Side-chain chemistry of a minibinder against a nucleotidyltransferase domain

A surface that mixes exposed nonpolar groups with carboxylates poses a chemical problem: a binder must cover the former without burying the latter unpaired. The site studied here, on a nucleotidyltransferase domain-containing protein from Hyphomicrobiales, was of this kind. All structures and binding effects described below came from computation, not from experiment.

Target sequence: MTEREGLTPKAAAAAWRPPTEQEVERDLAAFAALVRETLGGHVEGVYLFGSRARGDNHPDSDADVAVVVDDETARRHGLETELVELAFDILLSGKTVIEPFLVPLSGWFDPDLQHNQYLGRAMKRDGRAVS

Starting 85-residue binder: MKKFFPDELDPEQIKELVEVIKEIPNAQAFFIAKELSEHVSKETLKKIIDELKEILPEDVDSEEEERYLEYYILFLNKALEKKNQ

Predicted structure:
């Protein structure tokens, strides 16, 4: 049923190519800029972590990004979803699938305060700043 | 200039498309979402979104898969909003 003119979803899937390192860096910088534009002075830092930060990622890996904000801002309802929406704005104009994580500043400095302590430790171990 | 999708899709084509989206890795699925947003009409994109919403409760095995499909639908809605500008 894919023989109709122009409908080739499997061909589109097979034509996909992972973003280059340069495209990932550009998309990450754009995401960080968009986050800072949206949240202003509440943003304490934006950090790439996980496999792409370590350089042991698969080409199809998401880019895991910690968005660190002051503790009061971290309590805003809907902010996690808002970060996903900003990541999607980047994906619409770029190539990188960014998975954002909202991180209160207190949990950034003390991973034992994060709900997922192992994830918090990974951020501190592997994280590098996104300009 | 290679197009993977025409401007309009009929209901059978939309159902087939949705089946493929469910079976492929996430990165490929989001690439397809971008191709759809750039090439199909606003009306067809709305129909694709509607079809995804109808199968979501019946065809997912886990909360993780359900959340993924919700984010995929969210992405398509953002793309649709851009077409309206």

Initially, binder F4, F5, L17, V20, A27, Q28 and F31 covered the target's alanine-rich helix around P9 to A15 and the adjoining W16. Binder F30, K34, Y71, L74, F75, K78 and K82 engaged another target helix, carrying F88, D89, L91 and L92. Each step mutated the current lead, at first the starting binder, and was judged against it.

1. F4H+F30W was predicted to leave binding about the same. In the binder's N-terminal loop, H4 kept target A12 but lost A11, A15 and a backbone hydrogen bond to T8. On helix 2, W30 retained target F88 and L91 and reached V97. Loss and gain may have offset each other, and neither mutation was kept.

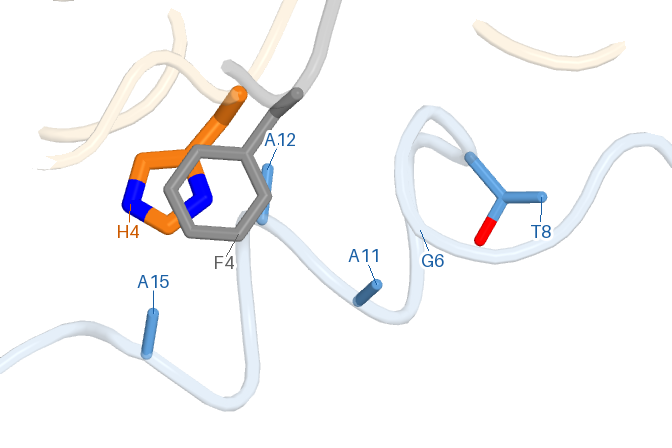
F4H beside target T8, A11, A12 and A15, with the old side chain gray, the new one orange and target residues blue. These views use one predicted model apiece and draw its polar contacts as dashes; some don't hold up in repeat predictions, and the text doesn't count them.

2. F5L+F31Y was expected neither to help nor to hurt, and was set aside. Loop residue L5 exchanged target P9 and A12 for L7. On helix 2, Y31 left target A12, kept W16, and added P19, L91, T96 and V97, hydrogen-bonding to the V97 backbone. These new contacts came at the expense of the alanine-rich helix, which may explain the lack of net gain.

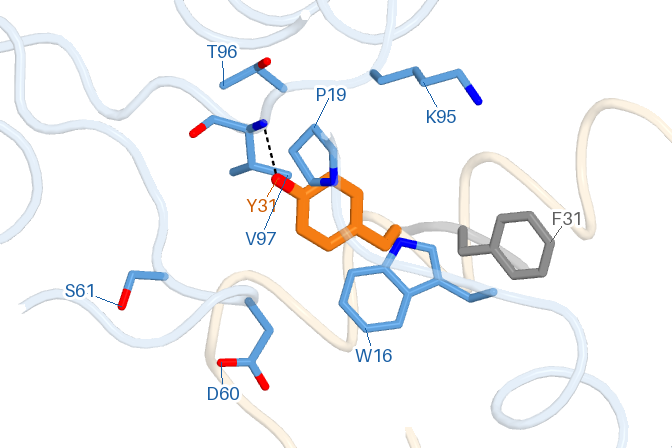
F31Y with target W16, P19, T96 and V97.

3. I24L+N26K was predicted to improve binding and became the current lead. In the loop before helix 2, I24 had only grazed target A13, whereas L24 packed against it. N26 had lacked a stable partner, but K26 formed a salt bridge with target D62. Both nonpolar packing and charge pairing were plausible contributors, and their shares could not be separated.

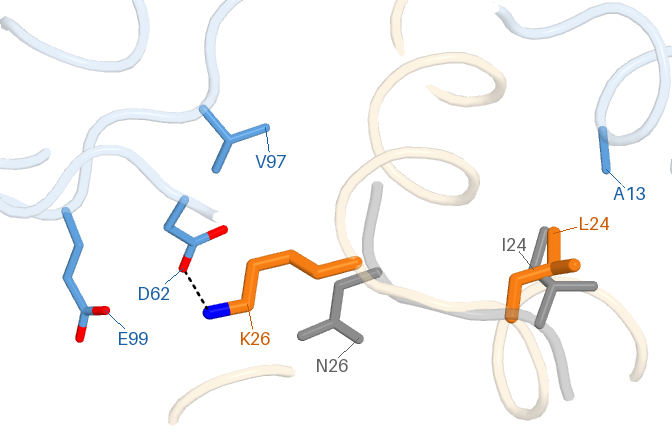
I24L and N26K with target A13 and D62.

4. For Q28I+F30K, the prediction was greatly impaired binding, and the pair was rejected. On helix 2, isoleucine could not reproduce the hydrogen bond from Q28 to the target A13 backbone. K30 abandoned target F88 and L91 and paired with D62, while binder K26 lost that partner. A hydrophobic contact had apparently been sacrificed merely to relocate a salt bridge.

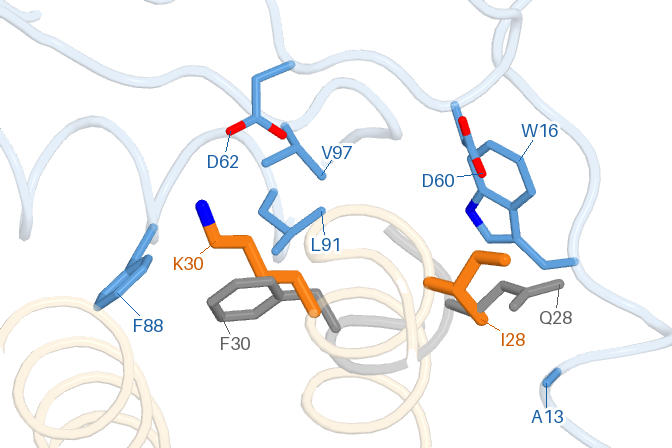
Q28I and F30K with target A13, W16, D62, F88 and L91.

5. F30Y+Y71H was expected to enhance affinity, and both mutations were carried forward. Y30 lay against target F88, L91 and V97, as F30 had, and H71 on helix 4 preserved the contacts of Y71 with target V84 and F88. Both positions thus remained aromatic, but the unchanged partners did not explain the gain or show which mutation supplied it.

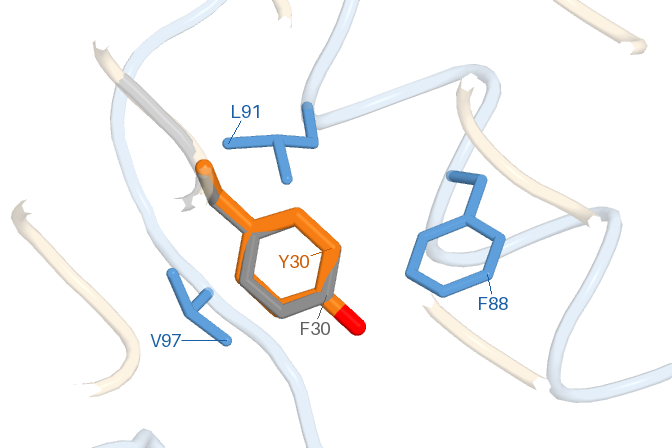
F30Y with target F88, L91 and V97.

6. With E12F+K78R, predicted binding was essentially unchanged, so the current lead stood. Position 12 on binder helix 1 had no lasting target contact as either residue. On helix 4, R78 reproduced the packing of K78 on target E85 and its salt bridge with D89, suggesting that either cation could serve.

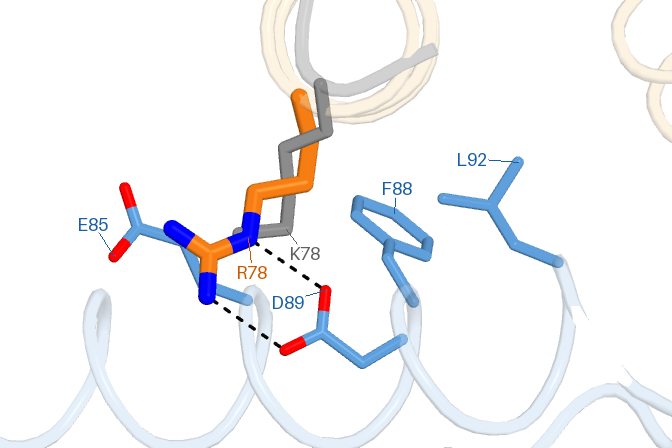
K78R with target E85 and D89.

7. I32V+K34Q, both on helix 2, was predicted to improve binding and was adopted. V32 touched target A13 where I32 had touched P9, and binder F31 gained target A15. Q34 gave up the lysine's packing on target L92 but preserved its hydrogen bonds to the backbone of L91 and G94. A neutral amide may have satisfied those groups at a lower desolvation cost, although the smaller valine could equally have improved the fit.

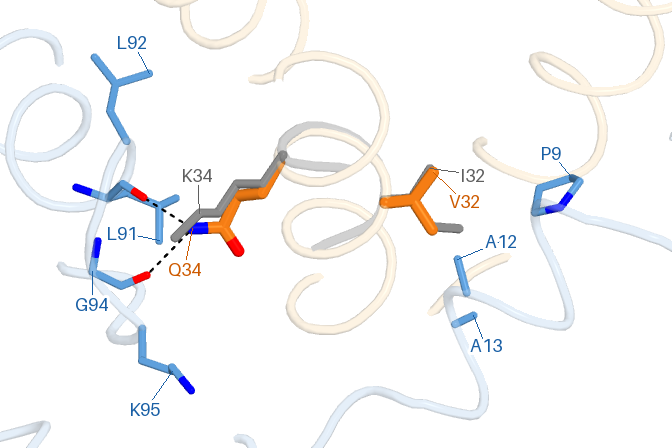
I32V and K34Q with target P9, A13, L91, L92 and G94.

8. A27I+F31W was expected to hurt and was discarded. I27 kept target W16 but traded D60 for D62 and V97. W31 hydrogen-bonded to the target A12 backbone yet lost the packing of F31 on A12 and A15, and the bond from binder Q28 to target A13 disappeared. Enlarging both residues may have crowded helix 2 against target W16.

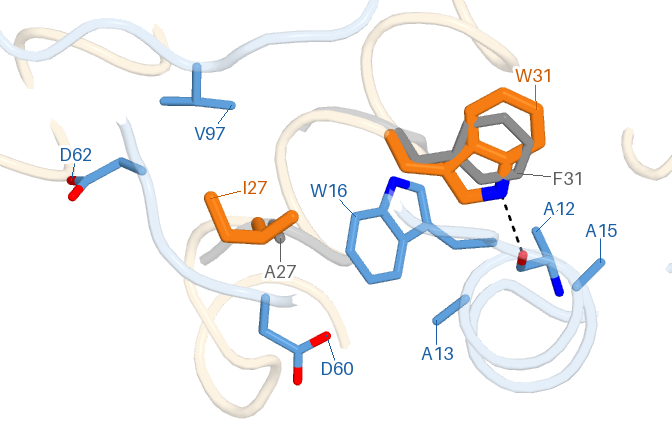
A27I and F31W with target A12, A15, W16, D60 and D62.

9. K2P+E16D made no appreciable difference to predicted affinity and was not retained. Binder positions 2, in the N-terminal loop, and 16, on helix 1, had no persistent target contact before or after, consistent with their tolerance of change.

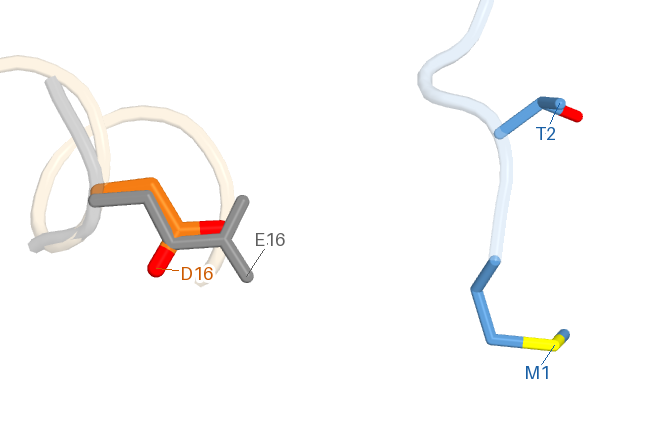
E16D with target M1 and T2.

10. E16D+K42I was predicted to have little effect on binding, leaving the current lead in place. D16 again found no stable partner, and position 42 on helix 3 had none as lysine or isoleucine. Added hydrophobicity presumably offered nothing without a target surface to cover.

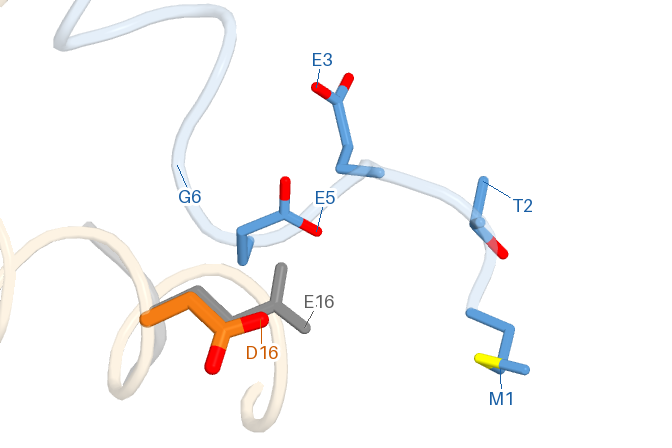
E16D with target M1, T2, E3, E5 and G6.

11. V20T+S37A was expected to leave affinity much as it was and was not kept. On helix 1, threonine, similar in shape to valine, maintained the packing on target P9 and K10, while position 37 on helix 2 stayed out of contact. Binder Q28 lost its hydrogen bond to target A13, which suggested that this bond was dispensable.

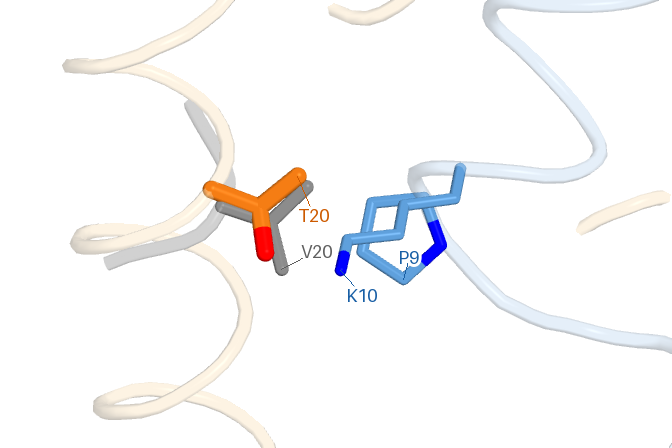
V20T with target P9 and K10.

12. After F4M+F75Y, predicted binding was again similar, and the current lead remained. M4 held target A12 but not A11 or A15, and the binder's Q28 hydrogen bond was absent. Y75 on helix 4 covered target F88, L91 and L92 just as F75 had, so this position appeared to accept either ring.

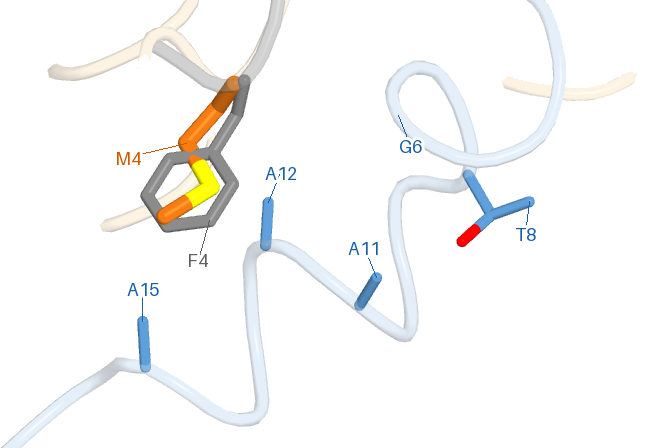
F4M with target A11, A12 and A15.

13. A27G+A79V was predicted to impair binding and was rejected. Without its methyl group, position 27 only brushed target W16 and D60, while position 79 on helix 4 stayed marginal to target L92. Binder Q28 and Q34 lost their hydrogen bonds to the target backbone, and new bonds from binder R67 to target E80 and P100 evidently did not compensate. Glycine may have loosened helix 2, although its effect was not isolated.

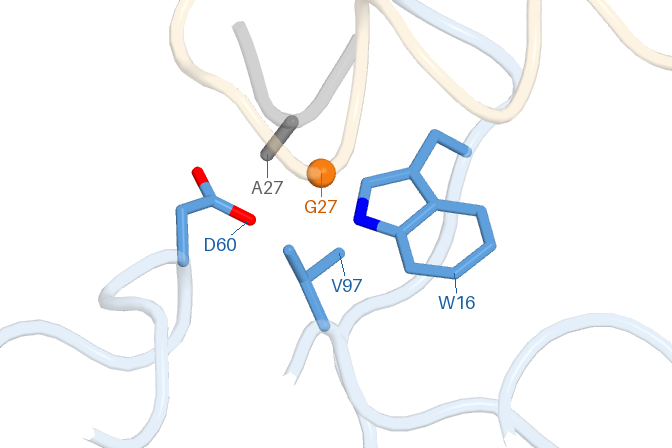
A27G with target W16, D60 and V97.

14. F4I+K78G was expected to reduce affinity and was dropped. I4 retained only target A12, and G78 lost both the packing on target E85 and D89 and the D89 salt bridge. Because histidine and methionine had shed similar contacts at position 4 without a net penalty, removal of the lysine was the likelier cause.

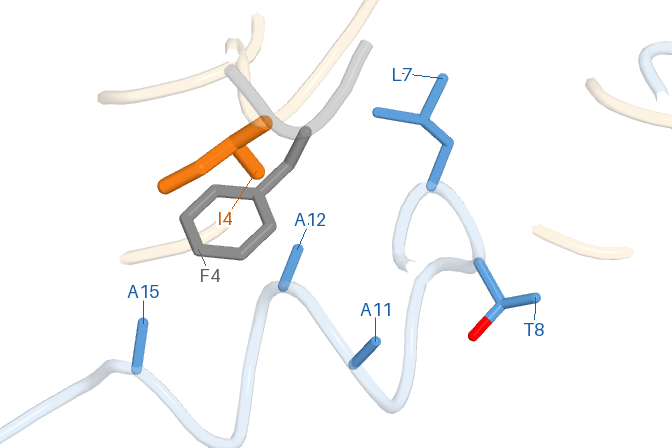
F4I with target A11, A12 and A15.

15. Q34M+K78R was expected to hurt, so it was not adopted. M34 rested on target L91 but could not replace the glutamine's hydrogen bonds to the L91 and G94 backbone. R78 kept the salt bridge with target D89, though it lost the lysine's packing. Since arginine had been tolerated in step 6, the missing polar group at position 34 was the more probable explanation.

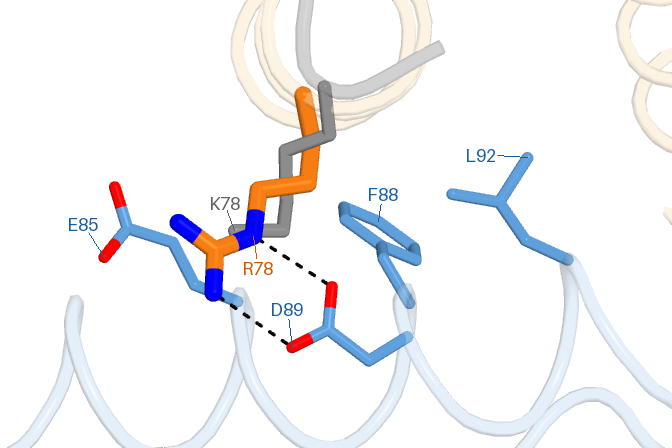
K78R with target E85 and D89.

16. V20A+Y30K was predicted to impair binding severely and was rejected. A20 kept target P9 but lost K10. K30 formed salt bridges with target D62 and E99 while leaving F88 and L91. Although neither here nor in step 4 was lysine introduced alone, the repeated large penalty suggested that charge pairing could not replace an aromatic ring at position 30.

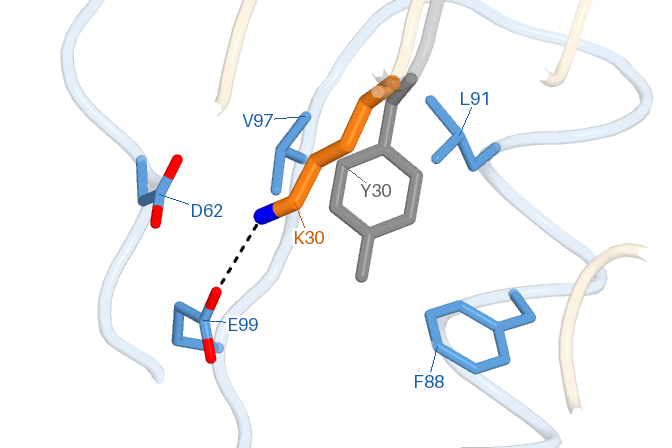
Y30K with target D62, F88, L91, V97 and E99.

17. E16K+A27P left expected affinity about level and was not carried forward. Reversing the charge at binder position 16 created no contact. P27 kept target W16 but lost D60. Near the start of helix 2, where proline is often tolerated, its compact ring may have preserved the packing that glycine lacked without the bulk of isoleucine.

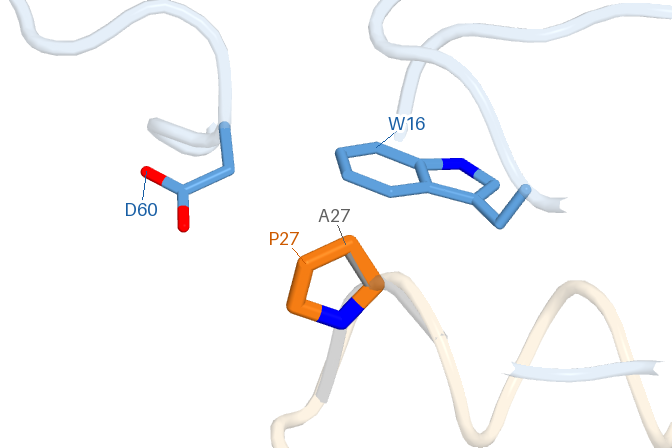
A27P with target W16 and D60.

The best design overall arose in step 7 and carried I24L+N26K+F30Y+I32V+K34Q+Y71H. It was predicted to bind far better than the starting design, and its interface was modelled with confidence.

Final binder sequence: MKKFFPDELDPEQIKELVEVIKELPKAQAYFVAQELSEHVSKETLKKIIDELKEILPEDVDSEEEERYLEHYILFLNKALEKKNQ

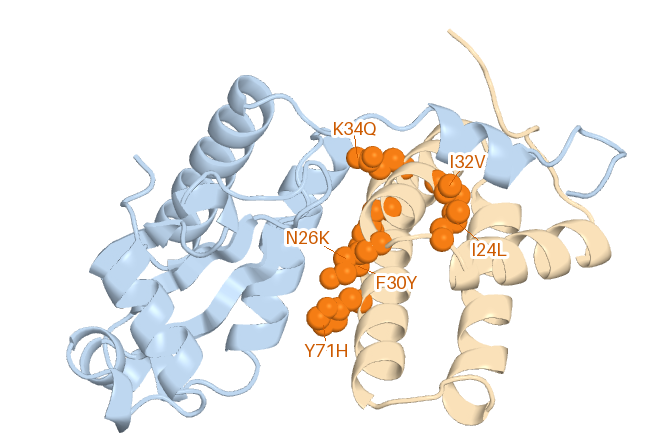
The final complex, with the target pale blue, the binder pale orange and side chains that differ from the start as orange spheres.

The predictions favored a mostly nonpolar interface with a few well-placed polar groups. Target F88, L91 and V97 appeared to want an aromatic ring at binder position 30, supported around F88 by H71, L74 and phenylalanine or tyrosine at 75. The target's alanine-rich helix and W16 were covered by binder F5, L17, V20, L24, F31 and V32, with a more tolerant position 4 and a compact alanine or proline at 27.

Among polar groups, the predictions favored a hydrogen-bonding side chain such as glutamine at binder position 34 for the target L91 and G94 backbone, lysine at 26 for target D62, and lysine or arginine at 78 for target D89. Within the limits of paired mutations, they argued against lysine at 30, glycine at 27 or 78, methionine at 34, and enlarging 27 and 31 together. Mutations away from the interface brought no predicted benefit.